User: I have a nanobody designed against a DUF4783 domain-containing protein from the Bacteroidota/Chlorobiota group. How does it sit?

Target: MLKHLLILFFILFCKQINDLESIIESFDIMNSDKIVNFFDNKTQLNIEGNLYQENNYKSSLILDNFFNDNDISSFNIIHKGDSEDKLIYLLGEYLSSDKIYKILIFVEESDKELKIKEIKIDQRQ

Starting binder: QLQLVESGGGLVQAGGSMRLSCAASRNIADDYVGWHRQAPGKQRELVALISSTYIYYADSVKGRFTISRDNTKNTVYLQMNSLKVEDTAVYYCAAFDFGDFDLYWGQGTQVTVSS

The two are predicted to dock like this:
């Protein structure tokens, strides 16, 4: 029984890691359709001060426009943090031609799934 | 450099209410501001967080605590209702400045809930 409990715990812990890595990968490859699959109905986009709370289709278009209009070429994670494993935040950068965009991604665990609650993107000074 | 000053702590009986204030030295409307607490012998934990569009509460305080903001006073509040002895802790205000990627802390205010 202890062996099976440890194996089950490891599987659950690995699932949580994989879900987070899937979120990170979706931003890394700039796949807006994959990104919005992690949204819920209250997820907020804040892109350069413009606030959006839209369905997944419209949110995907908004993200595509950001990636394409700015010729975004790469994504780098600067920092990952969490609070009691329930709220996870990712700080990163998107690189454009001669600009750097700061991005903050708040992820919350709800009902054993990770959901993106907020994405904030602003140009770095 | 952002400075944060907490106030409003003290002694309260279980079941009572208390409001904490976190006054900032500048406008914090675009910052991520959180209340953390640390009970004796325990790790500091996030209790509530507010941003321009997002509010988070720890499960232990949902329905009892409310975080809010008054941008005209550069102040974030934590309204604590139905207080329990387990809520006894030093409460810290923290603000994350997205502009410089730095985290700033207040000095803390003691909340003591007696049975």
């Amino acid at each position: 029984m202890l062996k099976h409990l440890l194996i089950l715990f490891f599987i659950l812990f690995c699932k949580q890691i994989n879900d987070l890595e899937s979120i990170i990968e979706s931003f890394d490859i700039m796949n807006s359709d994959k990104i919005v699959n992690f949204f819920d109905n209250k997820t907020q986009l804040n892109i350069e001060g413009n606030l959006y709370q839209e369905n997944n289709y419209k949110s995907s278009l908004i993200l595509d426009n950001f990636f394409n209009d700015n010729d975004i070429s790469s994504f780098n994670i600067i920092h990952k943090g969490d609070s009691e494993d329930k709220l996870i935040y990712l700080l990163g950068e998107y690189l454009s031609s001669d600009k750097i965009y700061k991005i903050l991604i708040f992820v919350e665990e709800s009902d054993k799934e990770l959901k993106i609650k907020e994405i904030k993107i602003d140009q770095r000074q | 450099q952002l400075q944060l000053v907490e106030s409003g702590g003290g002694l309260v009986q279980a079941g009572g209410s208390m409001r904490l204030s976190c006054a900032a030295s500048r406008n914090i409307a675009d910052d991520y501001v959180g209340w953390h607490r640390q009970a004796p012998g325990k790790q500091r934990e996030l209790v509530a967080l507010i941003s321009s569009t997002y509010i988070y509460y720890a499960d232990s305080v949902k329905g009892r605590f409310t975080i809010s903001r008054d941008n005209t006073k550069n102040t974030v509040y934590l309204q604590m209702n139905s207080l329990k002895v387990e809520d006894t802790a030093v409460y810290y205000c923290a603000a994350f400045d997205f502009g410089d990627f730095d985290l700033y802390w207040g000095q803390g205010t003691q909340v003591t809930v007696s049975s």

Model: It lies across the target's strands. Numbering each chain sequentially, without an antibody scheme, binder Y32 in CDR1 and L49 in CDR2 meet target F106, while CDR3 reaches target L91, K102 and L104. The structures and binding changes are all computed predictions, not measurements. Each variant is compared with the baseline, the best design so far.

User: What would you anticipate from L49→K/G99→S in the binder?

Model: A predicted decline. L49 rests against target F106, and G99 in CDR3 grazes target K102; the variant has no reliable placement. Lysine plausibly suits the aromatic surface poorly, though neither mutation is isolated.

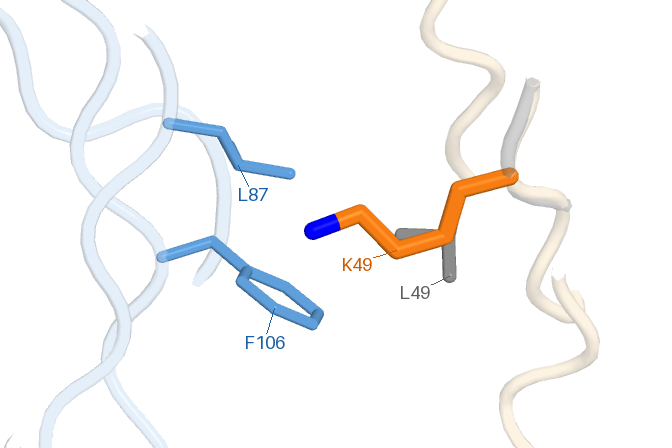
L49→K is overlaid on the baseline pose near target L87 and F106, with the old side chain gray, the new orange and target residues blue. Throughout, dashed lines are the polar contacts of just the one model drawn; the description keeps to bonds found in a majority of the models.

User: After F98→V, does binding go down?

Model: Yes, it is predicted to fall. F98 in CDR3 contacts target K102, I103, L104, K120 and D122, with a backbone hydrogen bond to K102. Valine yields no dependable pose, perhaps because it cannot span that patch.

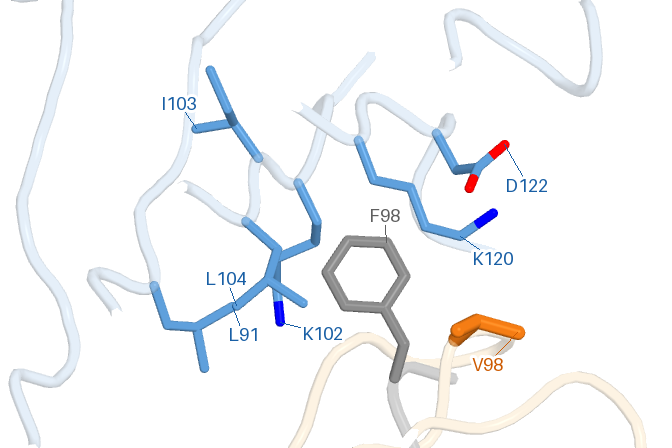
F98→V is shown with target K102, L104, K120 and D122.

User: Does G99→D make a better or worse binder?

Model: Neither; predicted binding stays comparable. Aspartate turns a marginal contact with target K102 into a salt bridge, whose benefit may be offset by the cost of shedding water. The baseline stays.

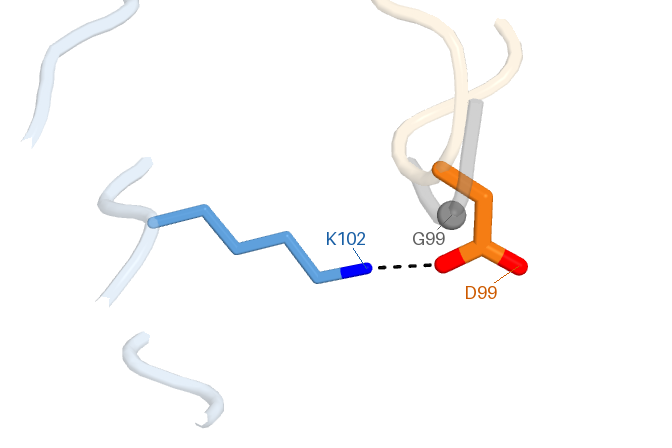
G99→D is shown beside target K102.

User: What would you expect from L49→K/T53→S/F98→S?

Model: A decline in modelled binding. Besides altering two hydrophobic contacts, this trims T53 in CDR2, which touches target Q44 and hydrogen-bonds to target E118. The new pose is uncertain, and the effects cannot be separated.

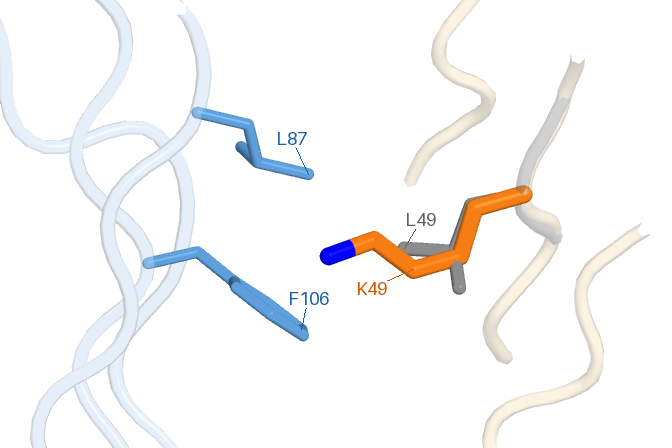
L49→K is overlaid on the baseline pose near target L87 and F106.

User: Does binding drop with D30→K/F98→V?

Model: Yes, the prediction is a drop, with no trustworthy pose. D30 in CDR1 makes a backbone hydrogen bond to target K120, which another lysine might repel. However, F98→V is unfavorable alone and could account for the result.

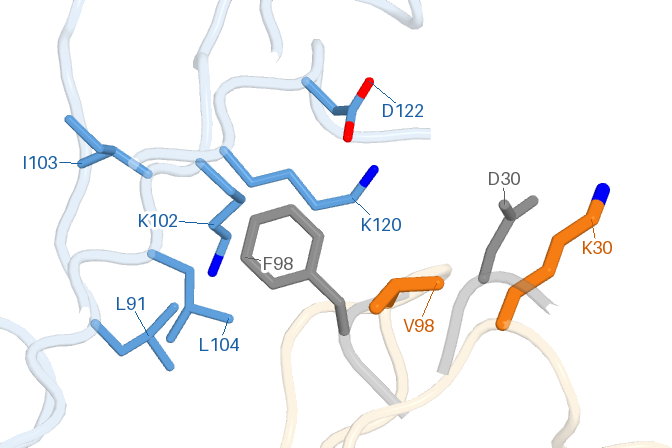
D30→K/F98→V appears with target K102, L104 and K120.

User: How would you assess L49→K/Y54→F/Y56→S?

Model: As a worse binder, by prediction. Both CDR2 tyrosines lean on target L87, and Y54 also touches target K117 and hydrogen-bonds to target E108. Phenylalanine cannot make that bond, but without a settled pose the cause stays open.

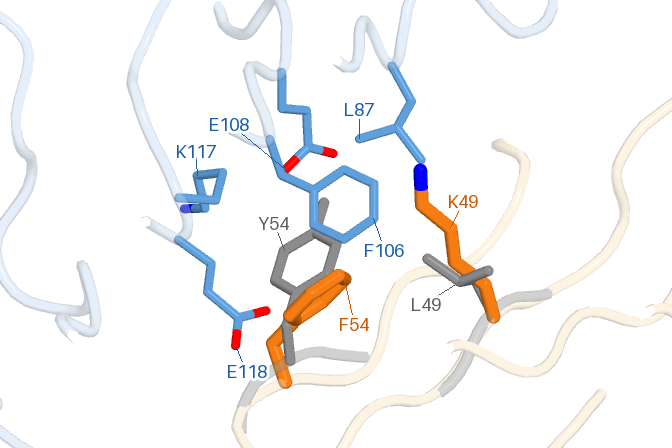
L49→K/Y54→F is overlaid on the baseline pose near target L87, F106 and E108.

User: What outcome would S51→K/F96→Y/G99→L give?

Model: A computed decline. S51 in CDR2 hydrogen-bonds to target E118, F96 in CDR3 meets target L91, and G99 skims target K102. The variant cannot be placed reliably; every replacement is larger, so crowding is possible.

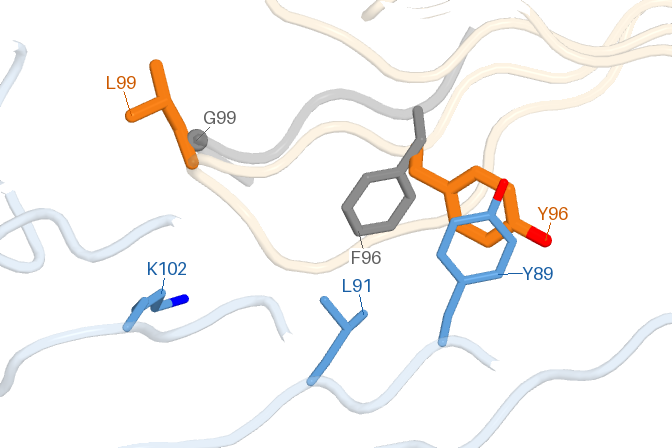
F96→Y/G99→L is shown with target Y89, L91 and K102.

User: Does L49→K/Y54→F lower binding?

Model: Yes, predicted binding falls, and the pose is unresolved. Keeping binder Y56 does not rescue this pair. Every variant carrying K49 fares worse, suggesting that charge beside target F106 is unwelcome, although that mutation never appears alone.

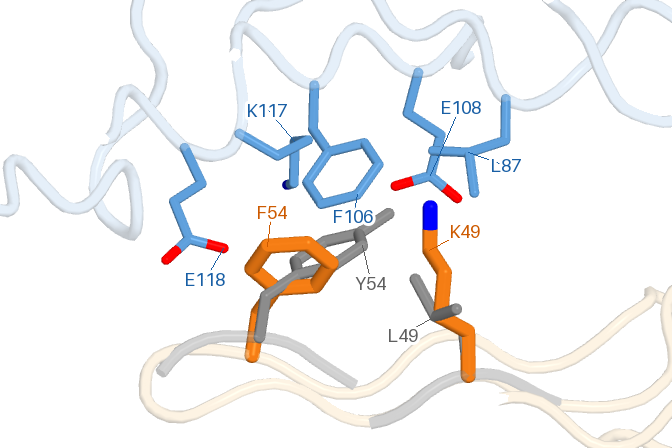
L49→K/Y54→F is overlaid on the baseline pose beside target F106, E108 and K117.

User: Is the binder better or worse with Y32→R/Y56→F/F98→K?

Model: Worse, in the prediction, with no clear placement. Y32 covers target L104, F106 and K120, and Y56 touches target L87. Replacing the rings at 32 and 98 with positive charges may sacrifice packing and repel the target's lysines.

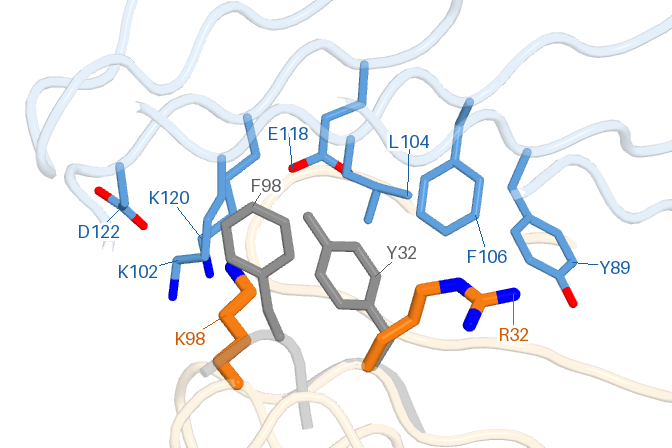
Y32→R/F98→K is overlaid on the baseline pose near target L104, F106 and K120.

User: What do you anticipate for F98→D?

Model: A predicted decline, again without a dependable pose. Aspartate might seem suited to target K102 and K120, but lysines also offer long hydrocarbon stems. Those and target L104 probably favor a broad ring.

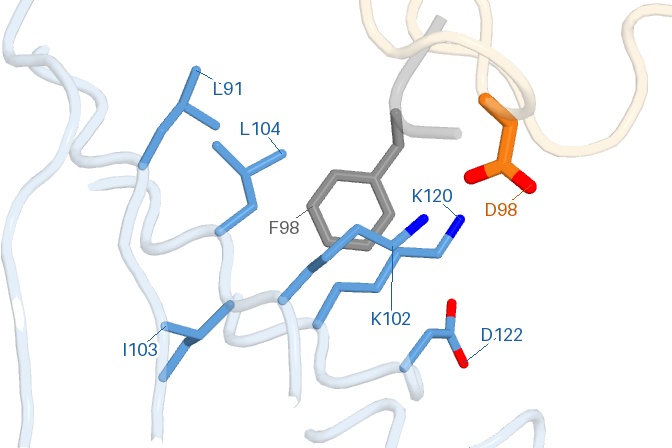
F98→D is overlaid on the baseline pose near target K102, L104 and K120.

User: After S52→N, does binding go down?

Model: No, it is expected to stay level. S52 in CDR2 only brushes target N46 and E118, and asparagine finds no consistent partner, suggesting a peripheral position. The starting design remains the baseline.

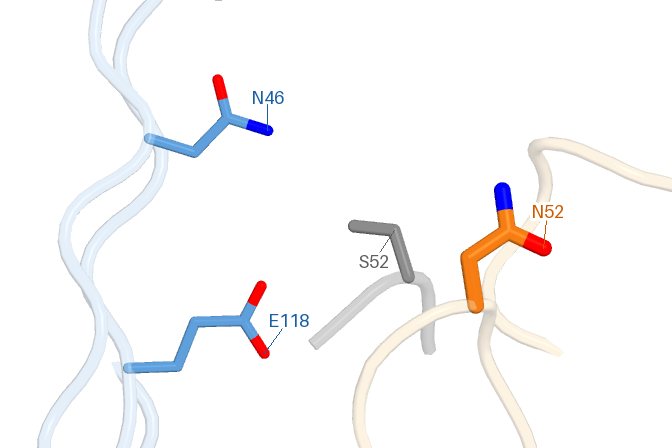
S52→N is shown with target N46 and E118.

User: Does Y56→N make the binder better or worse?

Model: Better, by prediction, and it becomes the baseline. Asparagine keeps the contact with target L87 and adds a hydrogen bond to target E108.

In the binder's framework, H36 gains a hydrogen bond to target Y89, and L46 moves from target S83 to pair backbones with target D82. Binder T53 and Y54 lose their packing against target Q44 and L87, respectively. The smaller side chain may let the nanobody settle differently.

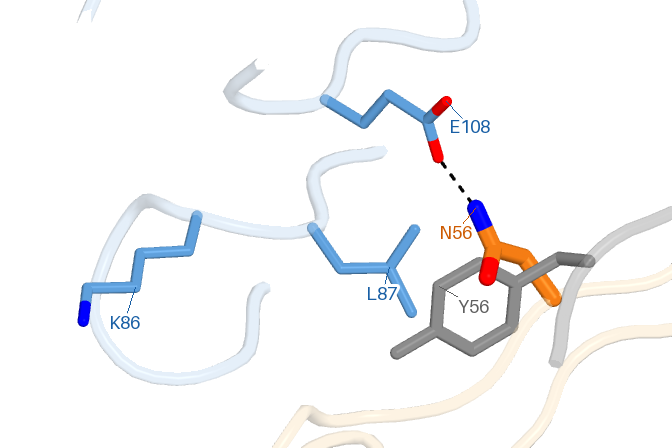
Y56→N is shown with target K86, L87 and E108.

User: What would you expect from T53→V?

Model: Essentially no predicted change, so T53 stays. Valine lacks the hydroxyl that bonds to target E118, but lies against target Q44 and E118. Binder S51 picks up a hydrogen bond to that glutamate, which may compensate.

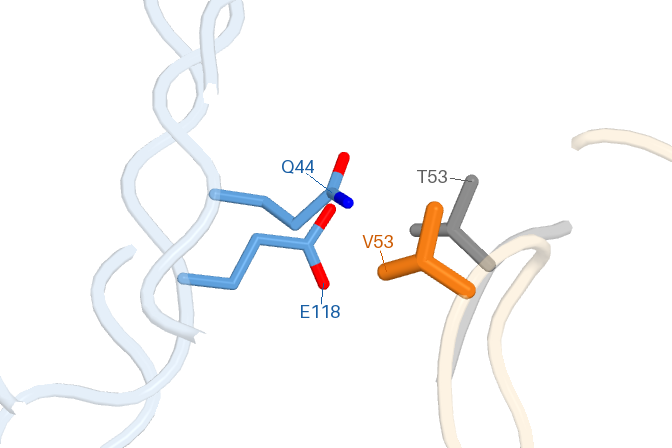
T53→V is shown with target Q44 and E118.

User: Does binding fall with F96→I/D100→T?

Model: No, predicted binding rises greatly, and both mutations enter the baseline. Position 96 trades target L91 for Y89 and L104, while position 100 merely shifts from grazing target R124 to grazing K102. Binder F101 gains target I103 and L104, F98 lets go of target K102, and binder E45 is no longer close to the like-charged target E84.

Branched isoleucine may help CDR3 fit this hydrophobic patch, but removing the charge at 100 could also matter.

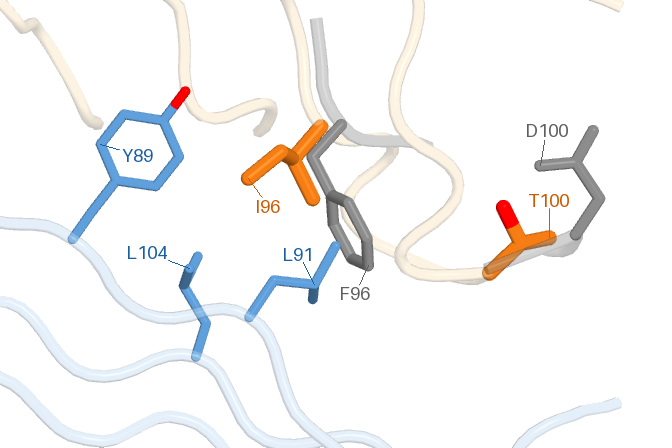
F96→I/D100→T is shown with target Y89, L91 and L104.

User: How would you assess T100→I?

Model: As a worse binder in the prediction, so T100 stays. Threonine skims target K102, and isoleucine only skims target K102 and R124. These contacts do not explain the loss.

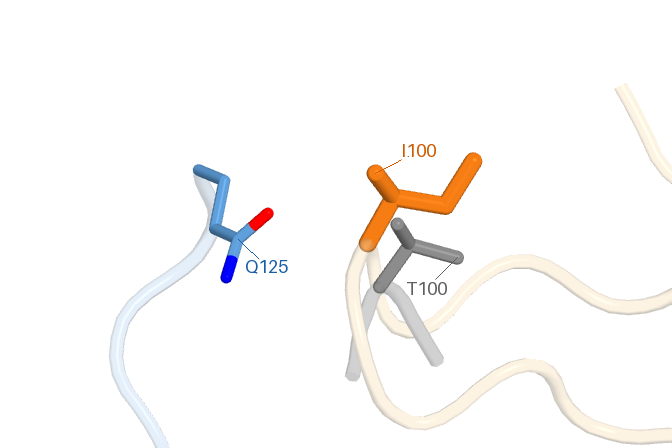
T100→I is shown with target Q125.

User: What outcome do you anticipate from Y54→F/G99→D?

Model: A predicted improvement, and both are carried forward. F54 keeps its contact with target F106 but gives up target K117 and E108, including the hydrogen bond. Position 99 has no stable contact before or after. Binder E45 and D59 also approach like charges at target E84 and E109, respectively, so the contacts leave the gain unexplained.

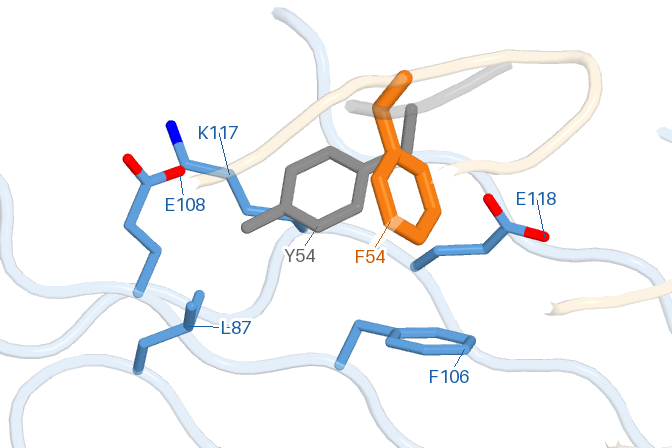
Y54→F is shown with target F106, E108 and K117.

User: Does binding go down after L49→W/N56→S/Y57→F?

Model: No, modelled binding goes up, making this the baseline. L49 touches target L87, Y89 and F106; tryptophan keeps the two aromatic partners, which may suit its broad ring. S56 preserves the packing with target L87 and the bond to target E108, and position 57 stays marginal.

Binder Y32 gains contact with target E118, and binder K62 forms a salt bridge with target E108, while the bridge from binder D59 to target K86 disappears. No single mutation can take the credit.

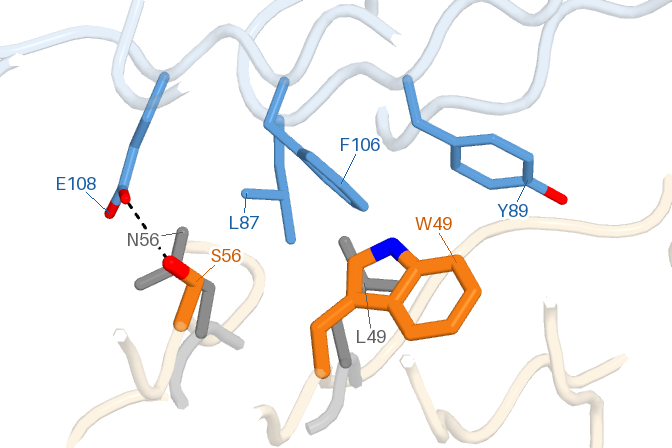
L49→W/N56→S is shown with target L87, Y89, F106 and E108.

User: Does S56→Y/A58→T make a better or worse binder?

Model: A far worse one, by prediction, so neither is kept. Tyrosine touches target L87 and E108 but loses serine's hydrogen bond. T58 bonds to target S83 and D85, where alanine only grazes target S83 and L87, yet binder F98 loses its backbone bond to target K120. Bulk at 56 may unseat the binder, consistent with Y56→N, though T58 could contribute.

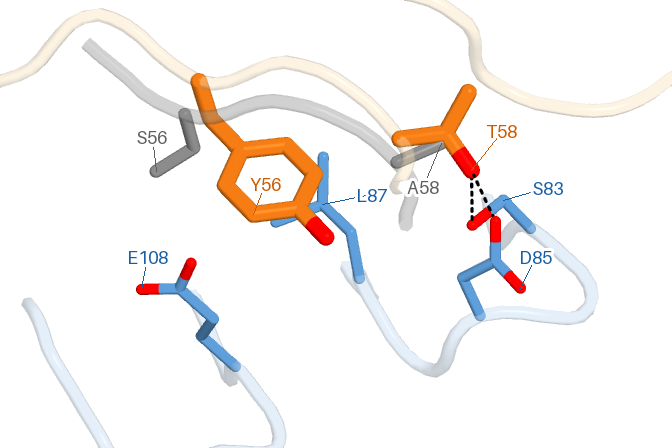
S56→Y/A58→T is shown with target S83, D85, L87 and E108.

User: Which design is best overall, and what does this target want?

Model: The best carries L49→W/Y54→F/Y56→S/Y57→F/F96→I/G99→D/D100→T. It has a confidently modelled interface and is predicted to bind far better than the start.

Final binder: QLQLVESGGGLVQAGGSMRLSCAASRNIADDYVGWHRQAPGKQRELVAWISSTFISFADSVKGRFTISRDNTKNTVYLQMNSLKVEDTAVYYCAAIDFDTFDLYWGQGTQVTVSS

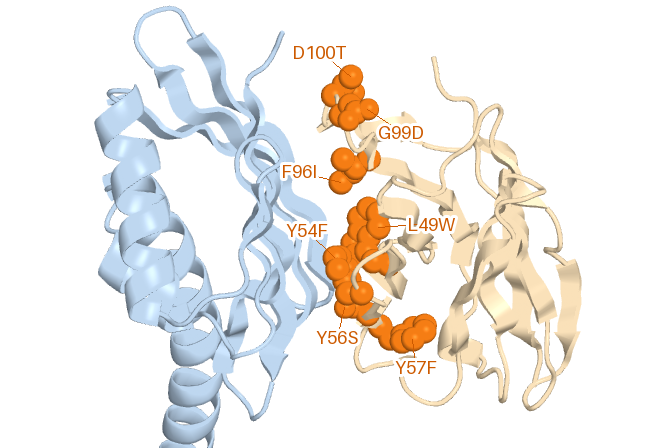
The final complex shows the target in pale blue and the binder in pale orange, with side chains that differ from the start as orange spheres.

The predictions favor hydrophobic cover over target Y89, L104 and F106, supplied by aromatics at binder 32, 49 and 54 and isoleucine at 96. In CDR3, F98 holds target K120, and F101 spreads across the neighboring strands.

Around that core, they favor a small polar residue at binder 56 that bonds to target E108. Binder H36, L46, T53 and K62 add polar links to target Y89, D82, E118 and E108, respectively, although valine is tolerated at 53.

They disfavor valine or aspartate at binder 98 and isoleucine at 100, and probably bulk at 56 and lysine at 49. An extra salt bridge or hydrogen bond does not by itself ensure better predicted binding.